# Substitutions in an antibody Fv directed at an H-NS-like protein

The site on this target, a DNA-binding protein H-NS-like C-terminal domain-containing protein, posed a mixed chemical problem. Flexible, charged lysines lay among nonpolar side chains and exposed loop backbone, so a binder had to cover hydrophobic surface without stranding polar groups. All structures and effects below were obtained by computational assessment of the interface, not by experiment.

Target sequence: MATYKQLVAEKAALEAKLVEARATEVAGVIEQIQTLMAEYELTVDDLAPRRRRGRPAAGDKPKAAAKEKASLPAKYMDPKTGATWTGRGRAPAWLGKNRDKFLIPEA

Starting Fv: VH: QVQLQESGPGLVKPSETLSLTCTVSGFSVSNAVIHWVRQAPGKGLEWLGVINGKGVAAYNTPFTSRLTISVDTSKNQFSLKLSSVTAADTAVYYCARKDRDDNVHWGQGTLVTVSS VL: EIVLTQSPDFQSVTPKEKVTITCRASQSVESDLHWYQQKPDQSPKLLIKHASTLVSGIPSRFSGSGSGTDFTLTINSLEAEDAATYYCQQDYILLNTFGQGTKLEIK

Backbone model:
């Protein structure tokens, strides 16, 4: 028969494992999403539900015209994860303050 | 189990192109970060460049005009080509995989001798 | 380019003694400084990552310290198997560099 103290310890251990597992799984999914967003030059605004239907087009300027689906070359790379960024759109969080650290030298 | 194995010709004549292959297993090639490092006999380690699983590469400055690093995910292979070689390019060449926890797995290295 | 300068270039050491190897960076690399061991005819082996984190499976007699520009690898109570060449490496910027190496021999 498990003691009360044993059950409390097992519950705490399981909760710690659950937090760690969820953190790992979510991080992997976020990385995949960020990779796809960079590849197709999507922003968070592009993913938002279209709840602005009734709003006047205050930004009558279209987003920069959708380019033909040519991908831009990467300008920055995170050597720890292999994530890349073209230098356009919202800067990824992994760049931090000193983006020169991740700059791919031009040939 | 993570494995990297370098292979190449062993001997290359001056002015020709050195070509090496790093065959890998035990990890996702599409999410991998692979570094290339060389070591001339009796000398220290020299970093050559890095590539991700999508084929985006960066090179050490002295090599930007001569060095190409590439990936073929269907073959689980990374490749290095160094053009216009001289005796100074004689070295053991390594590929190394860095994971997201900054652990590193090295190949055993392959010696390339540049000699006429 | 970030230059790493190791000291000493060479040291002959009696077993059981404490060994200290230094690495100085030409500019701050924060804690992105790693230590490798290389024995003759072998690939480099990572000992310490992020200045002070011991890699799993590495004996506890190895330790690292420092941040910014000045770093130290310490071997407490040297074993015969520790005869090797030791390198520091920075990956603070995309273009990695290695120190010139420190060769340890056993008397």
């Amino acid at each position: 028969m498990a003691t009360y103290k044993q059950l409390v310890a097992e519950k705490a251990a399981l909760e710690a494992k659950l937090v760690e597992a969820r953190a790992t799984e979510v991080a992997g999914v976020i990385e995949q999403i960020q990779t796809l967003m960079a590849e197709y030059e999507l922003t968070v605004d592009d993913l938002a539900p279209r709840r602005r239907r009734g709003r006047p087009a205050a930004g009558d300027k279209p987003k920069a015209a959708a380019k033909e689906k040519a991908s831009l070359p990467a300008k920055y790379m995170d050597p720890k994860t292999g994530a890349t960024w073209t230098g356009r759109g919202r800067a990824p969080a992994w760049l931090g303050k000193n983006r020169d650290k991740f700059l791919i030298p031009e040939a | 189990q993570v494995q990297l194995q370098e292979s190449g010709p062993g001997l290359v004549k001056p002015s020709e192109t050195l070509s090496l292959t790093c065959t890998v297993s035990g990890f996702s090639v599409s999410n991998a970060v692979i570094h290339w490092v060389r070591q001339a006999p009796g000398k220290g380690l020299e970093w050559l460049g890095v590539i991700n699983g999508k084929g985006v590469a960066a090179y050490n400055t002295p090599f930007t005009s001569r060095l190409t690093i590439s990936v073929d995910t269907s073959k689980n292979q990374f490749s290095l080509k160094l053009s216009s070689v001289t005796a100074a390019d004689t070295a053991v060449y390594y590929c190394a995989r860095k994971d997201r926890d900054d652990n590193v797995h090295w190949g055993q290295g392959t010696l390339v001798t540049v000699s006429s | 380019e970030i230059v790493l300068t190791q000291s000493p270039d060479f040291q002959s050491v009696t077993p059981k003694e404490k060994v200290t190897i230094t690495c100085r960076a030409s500019q701050s690399v924060e804690s992105d400084l790693h230590w490798y061991q290389q024995k003759p005819d072998q690939s480099p082996k990572l000992l310490i990552k992020h200045a002070s984190t011991l890699v799993s499976g590495i004996p506890s007699r190895f330790s690292g310290s420092g941040s910014g520009t000045d770093f130290t690898l310490t071997i407490n109570s040297l074993e015969a198997e520790d005869a090797a060449t030791y390198y520091c490496q920075q990956d603070y910027i995309l273009l990695n560099t290695f120190g010139q190496g420190t060769k340890l021999e056993i008397k």

The prefixes H: and L: mark the binder's heavy and light chains, and target residues have none. Numbering is sequential along each chain.

In the starting model, L:Leu94 nestled against Met77, Pro79, Phe102 and Ile104 and formed a backbone hydrogen bond with Lys101. L:Tyr92 and L:Ile93 also met Lys101, and L:Leu95 met Pro105. H:Val33 covered Pro79 and Thr81, H:Asn52 contacted Met77 and hydrogen-bonded to the Gly82 backbone, H:Val56 rested on Ala74 and Thr84, and H:Asp102 formed a salt bridge with Lys80. This design was the first incumbent, the running best from which each variant was made and against which it was judged.

## H:V33A/H:D102N/L:Y92L

H:V33A/H:D102N/L:Y92L was predicted to be harmful. The variant could not be placed reliably, leaving its contacts unknown. Plausibly, alanine covered less of Pro79 and Thr81, asparagine lacked the charge to pair with Lys80, and leucine offered Lys101 less surface.

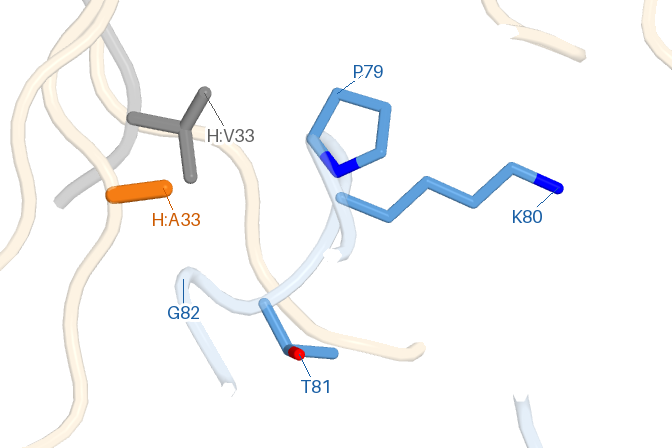
H:V33A beside Pro79 and Thr81, with the old side chain gray, the new one orange and target residues blue. These views use one predicted model apiece and draw its polar contacts as dashes; the text goes by what most predictions agree on, which may be fewer bonds.

## H:V33W/H:D102G/L:Y92R

Harm was also predicted for H:V33W/H:D102G/L:Y92R, which gave no dependable binding geometry. Glycine removed the carboxylate that had served Lys80, while tryptophan may have crowded Pro79 and arginine may have repelled Lys101.

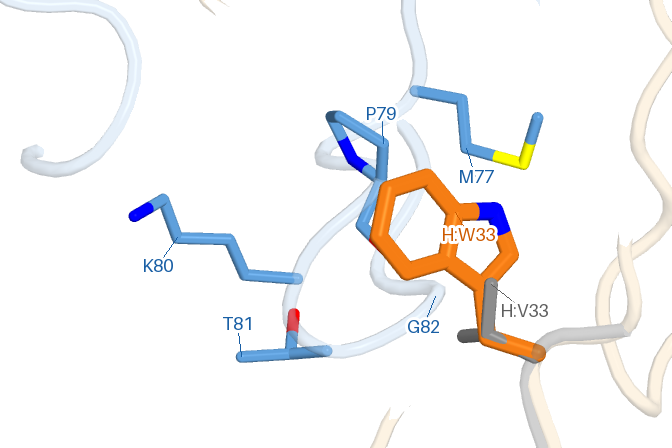
H:V33W near Pro79 and Thr81, overlaid on the earlier pose.

## H:V56W/L:I93V

The pair H:V56W/L:I93V was predicted to be harmful, and its placement was uncertain. An indole may have been too large for the valine's place on Ala74 and Thr84, although shortening L:Ile93 beside Lys101 could also have contributed.

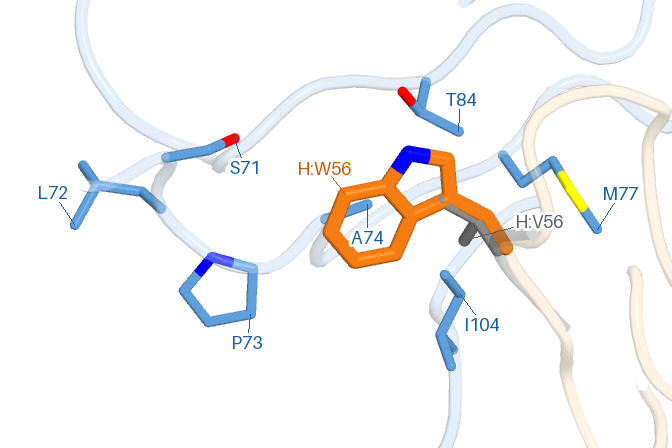
H:V56W with Ala74, Met77, Thr84 and Ile104.

## H:Y59L/H:R100K

H:Y59L/H:R100K was predicted to be harmless but brought no gain, so the incumbent stayed. The pose shifted, leucine lost the tyrosine's glancing contact with Pro105, and lysine grazed Lys80 as arginine had. Both positions appeared peripheral.

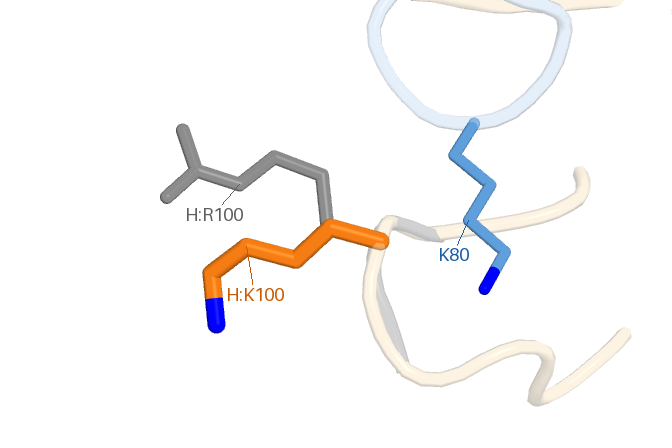
H:R100K near Lys80, with the old binder overlaid on the new pose.

## H:R100P/L:Y92L/L:L94H

H:R100P/L:Y92L/L:L94H was predicted to be harmful and yielded no trustworthy pose. Polar histidine probably suited the patch of Met77, Pro79, Phe102 and Ile104 less well than leucine, but its effect could not be separated from the substitutions near Lys80 and Lys101.

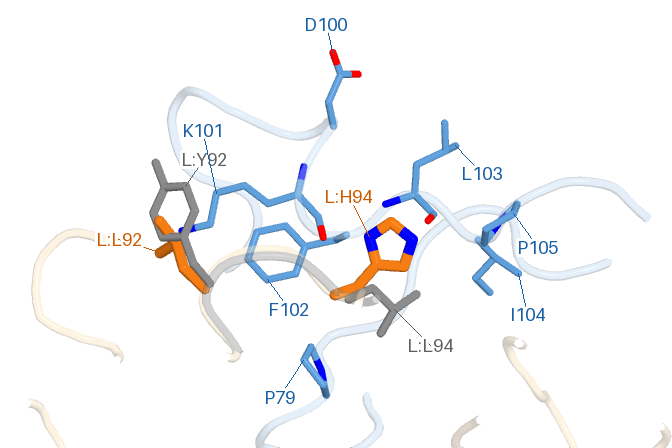
L:L94H/L:Y92L near Pro79, Lys101, Phe102 and Ile104, overlaid on the earlier pose.

## L:H50W/L:Y92D

L:H50W/L:Y92D was predicted to be neutral and was not retained. In a shifted pose, L:Asp92 kept the tyrosine's contact with Lys101 and added a salt bridge, while L:Trp50, like histidine, only brushed Lys80. L:Glu30 also paired with Lys101, and L:Asp91 with Lys80. The contacts did not explain the lack of gain.

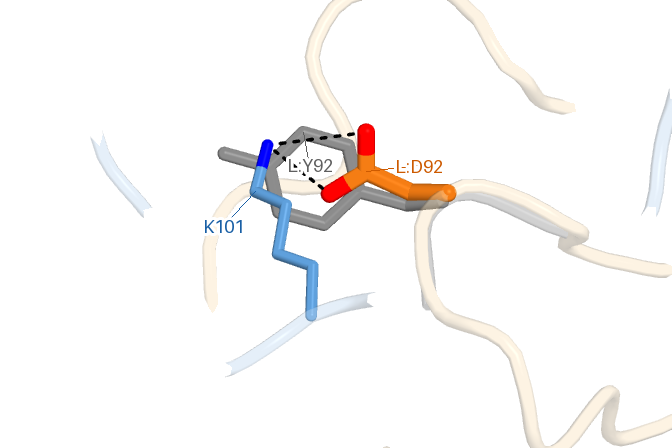
L:Y92D beside Lys101, with the old binder overlaid on the new pose.

## H:D102E/L:Y92D

H:D102E/L:Y92D, predicted to be helpful, became the incumbent. A salt bridge from L:Asp92 replaced tyrosine packing on Lys101, whereas H:Glu102 lost the bridge to Lys80. As the pose moved, H:His35 hydrogen-bonded to the Pro79 backbone, H:Val50 met Met77 and H:Lys98 lay against Lys80. Since L:Y92D had also appeared in a neutral variant, the benefit may have depended on this reseating.

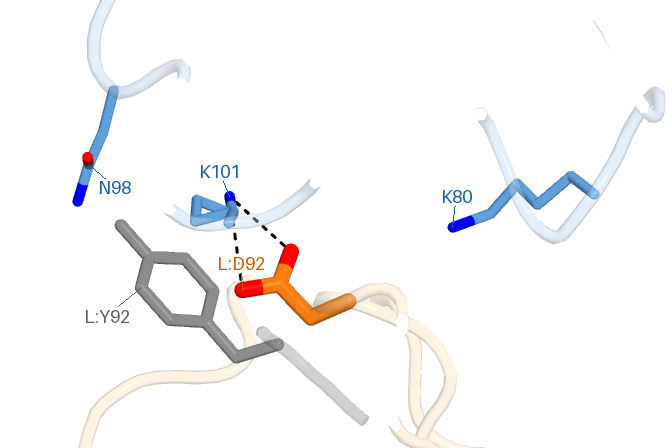
L:Y92D with Lys80, Asn98 and Lys101.

## H:V56L/L:L95I

H:V56L/L:L95I was predicted to be very harmful. The original residues had rested on Ala74 and Thr84 and on Pro105, respectively, but the variant found no reliable position. Both substitutions preserved hydrophobicity, suggesting that shape mattered at one or both sites.

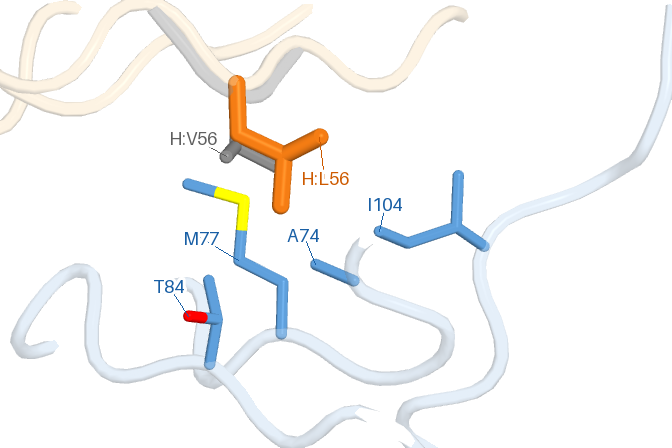
H:V56L near Ala74 and Thr84, overlaid on the earlier pose.

## H:R100P/L:I93R

H:R100P/L:I93R was predicted to be helpful and was carried forward. Neither arginine nor proline at H:100 held a stable target contact. L:Arg93 lay against Lys101 as isoleucine had, but brought like charges together. These contacts did not account for the gain, though proline may have stiffened CDR-H3.

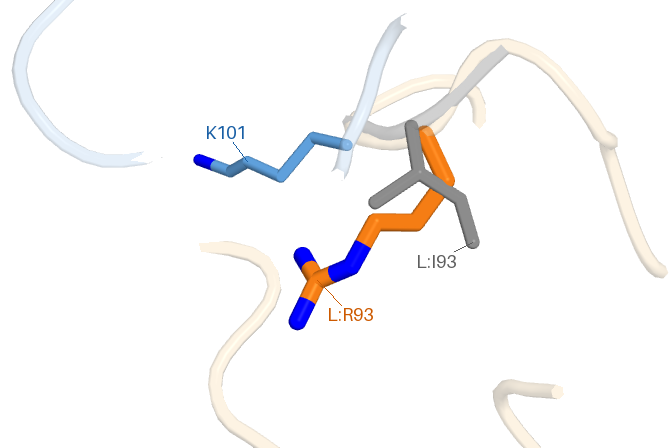
L:I93R beside Lys101, with the old binder overlaid on the new pose.

## H:H35M/H:P100Y

For H:H35M/H:P100Y, the predicted effect was harmful. Methionine lost the histidine's packing and hydrogen bond at Pro79, while tyrosine only skimmed Ile30, Gln34 and Val44. The pose shifted and H:Val50 left Met77, consistent with H:His35 having helped to seat the heavy chain.

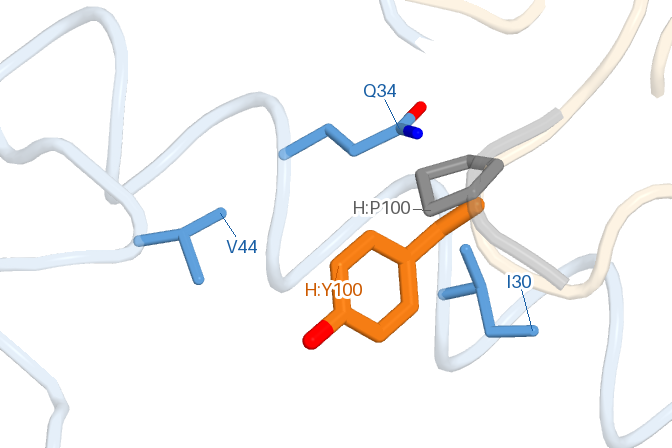
H:P100Y near Ile30, Gln34 and Val44, with the old binder overlaid on the new pose.

## H:Y59A/H:K98L/L:D32N

H:Y59A/H:K98L/L:D32N was predicted to be helpful and replaced the incumbent. H:Leu98 kept the packing against Lys80 without a positive charge, which may have eased repulsion. L:Asn32 exchanged a salt bridge to that lysine for a hydrogen bond, and H:Glu102 gained a bridge to it, although a backbone hydrogen bond from L:Asp91 was lost. H:Ala59 remained marginal at Pro105.

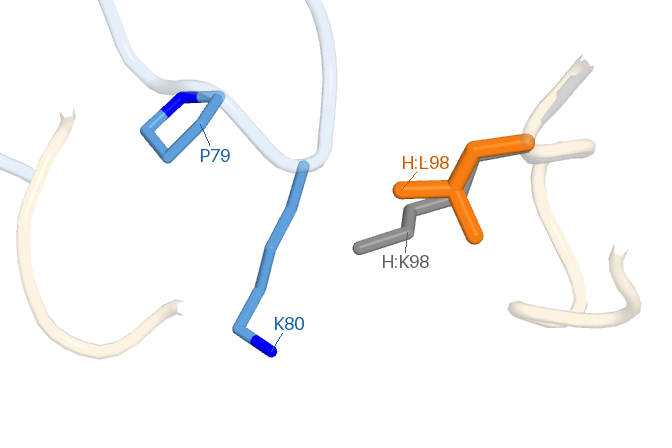
H:K98L with Pro79 and Lys80.

## L:H34E/L:R93I

The combination L:H34E/L:R93I was predicted to be strongly harmful. L:Glu34 did not engage Lys80, which histidine had grazed, and isoleucine kept the Lys101 contact without the like charge. The cost may have been indirect, as H:His35 lost its packing on Pro79 and H:Glu102 its bridge to Lys80.

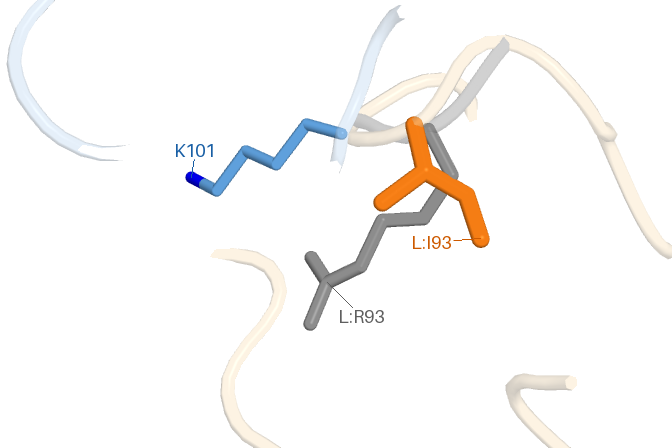
L:R93I beside Lys101, with the old binder overlaid on the new pose.

## H:N31T/H:V33I/H:E102D

H:N31T/H:V33I/H:E102D was predicted to be harmful. Isoleucine extended the valine's Thr81 contact to Lys80 and Gly82, and H:31 stayed off the target. However, the shorter H:Asp102 no longer reached Lys80, H:His35 left Pro79 and H:Val50 left Met77. These losses probably outweighed the added packing.

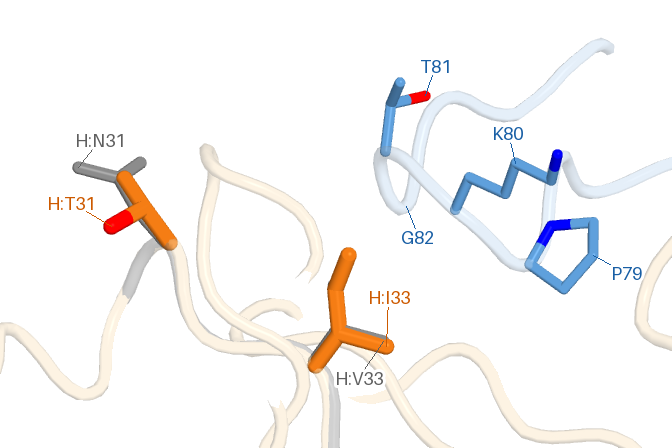
H:V33I/H:N31T with Pro79, Lys80, Thr81 and Gly82, with the old binder overlaid on the new pose.

## L:D92F/L:R93Q

With L:D92F/L:R93Q, the predicted harm was large. Both new side chains still touched Lys101, but its salt bridges from L:Asp92 and L:Glu30 disappeared. Packing alone apparently could not replace charge pairing at this lysine.

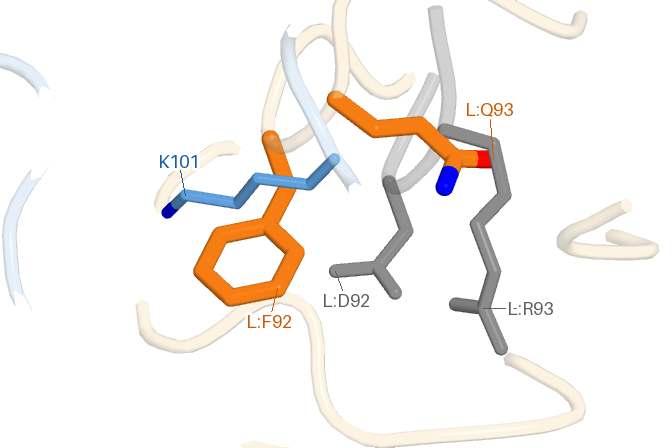
L:D92F/L:R93Q beside Lys101.

## H:V56L/H:A58F

H:V56L/H:A58F was predicted to be very harmful, and no credible complex emerged. Phenylalanine may have overfilled the space where alanine met Ile104. Leucine had now twice accompanied a large loss, hinting at a tight fit against Ala74 and Thr84.

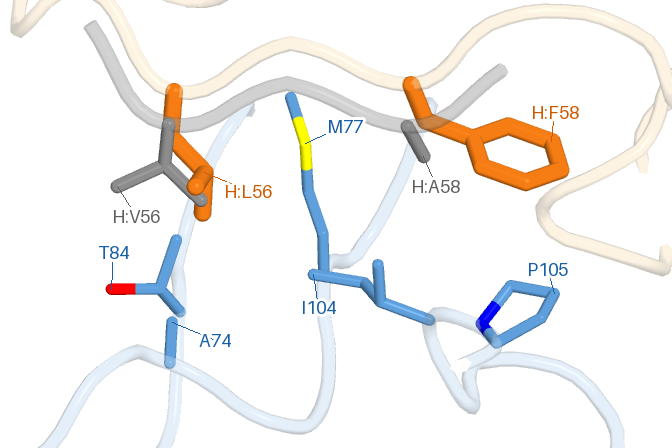
H:V56L/H:A58F with Ala74, Thr84 and Ile104.

## H:V50M/L:R93Y

The variant H:V50M/L:R93Y was predicted to be harmful. Methionine reached Pro79 as well as Met77, and tyrosine stayed against Lys101. The pose shifted, however, and despite some new contacts, H:His35 lost its packing on Pro79 and H:Val56 left Ala74. The longer methionine may have displaced its neighbors.

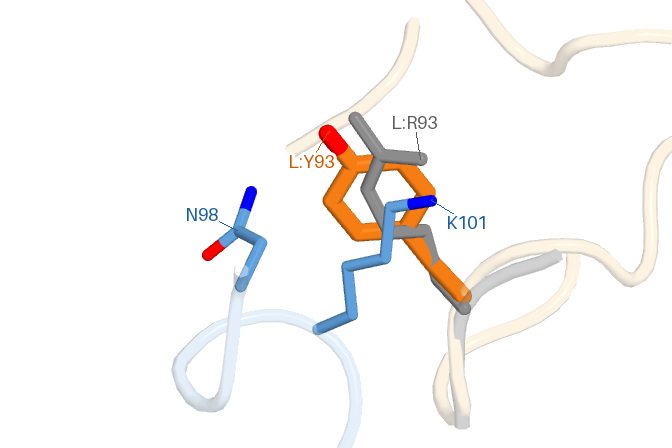
L:R93Y with Asn98 and Lys101.

## L:E30D/L:L94N

L:E30D/L:L94N was predicted to be severely harmful. Shortening L:Glu30 broke its bridge to Lys101. Asparagine added hydrogen bonds to the Phe102 and Leu103 backbone but gave up the leucine's contacts with Met77 and Ile104, while H:His35 left Pro79 and H:Val50 left Met77. The new bonds seemingly did not repay these losses.

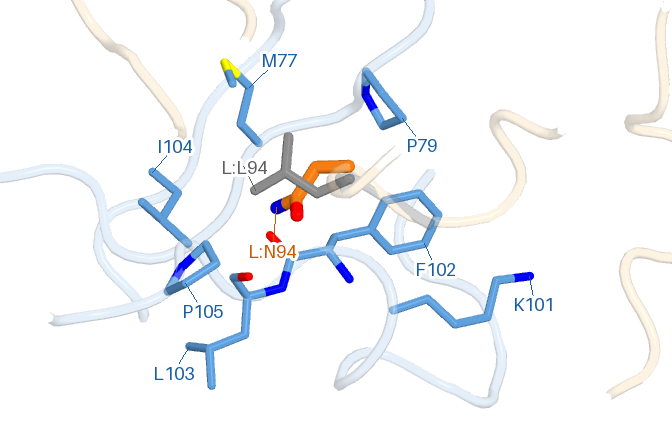
L:L94N near Met77, Phe102, Leu103 and Ile104, with the old binder overlaid on the new pose.

## H:P100G/L:R93S

H:P100G/L:R93S had a strongly harmful predicted effect. Serine still touched Lys101, and glycine, like proline, stayed off the target. Elsewhere, H:Leu98 and H:Glu102 lost their hold on Lys80, and H:His35 its packing on Pro79. A looser CDR-H3 was one possible cause, though removal of the arginine could not be excluded.

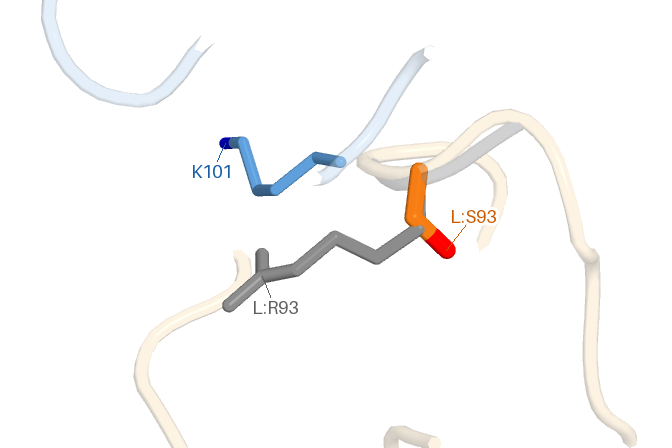
L:R93S beside Lys101, with the old binder overlaid on the new pose.

## Final design and preferences of the site

The best design carried H:Y59A/H:K98L/H:R100P/H:D102E/L:D32N/L:Y92D/L:I93R. It was predicted to be far better than the start, with moderate confidence in its modelled interface.

Final Fv: VH: QVQLQESGPGLVKPSETLSLTCTVSGFSVSNAVIHWVRQAPGKGLEWLGVINGKGVAAANTPFTSRLTISVDTSKNQFSLKLSSVTAADTAVYYCARLDPDENVHWGQGTLVTVSS VL: EIVLTQSPDFQSVTPKEKVTITCRASQSVESNLHWYQQKPDQSPKLLIKHASTLVSGIPSRFSGSGSGTDFTLTINSLEAEDAATYYCQQDDRLLNTFGQGTKLEIK

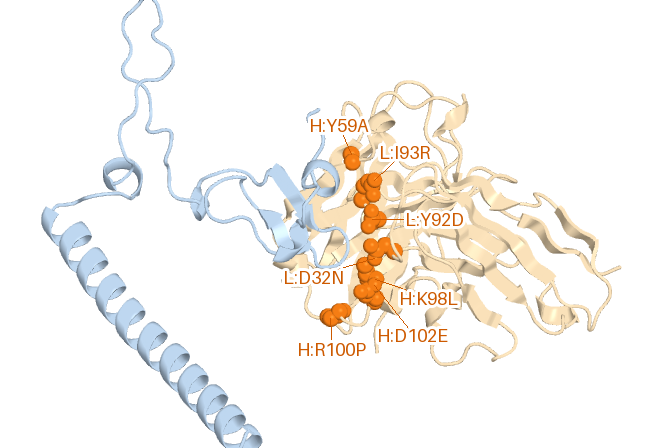
The final complex, with the target pale blue, the binder pale orange and substituted side chains as orange spheres.

Because substitutions were always tested together, individual preferences remained inferences. The predictions favored carboxylates within reach of both lysines: L:Glu30 and L:Asp92 for Lys101, and L:Asp91 and H:Glu102 for Lys80, flanked by uncharged H:Leu98 and L:Asn32. They also favored leucine at L:94 on the Met77, Pro79, Phe102 and Ile104 patch, with H:His35 and H:Asn52 hydrogen-bonding to the Pro79 and Gly82 backbone. H:Pro100 and L:Arg93 were favored as a pair, for reasons their contacts did not reveal.

Compact nonpolar side chains suited the rest, namely valine at H:33, H:50 and H:56 and alanine at H:58. The predictions disfavored variants that enlarged these residues, placed a polar group at L:94, or removed or shortened the acids paired with the lysines.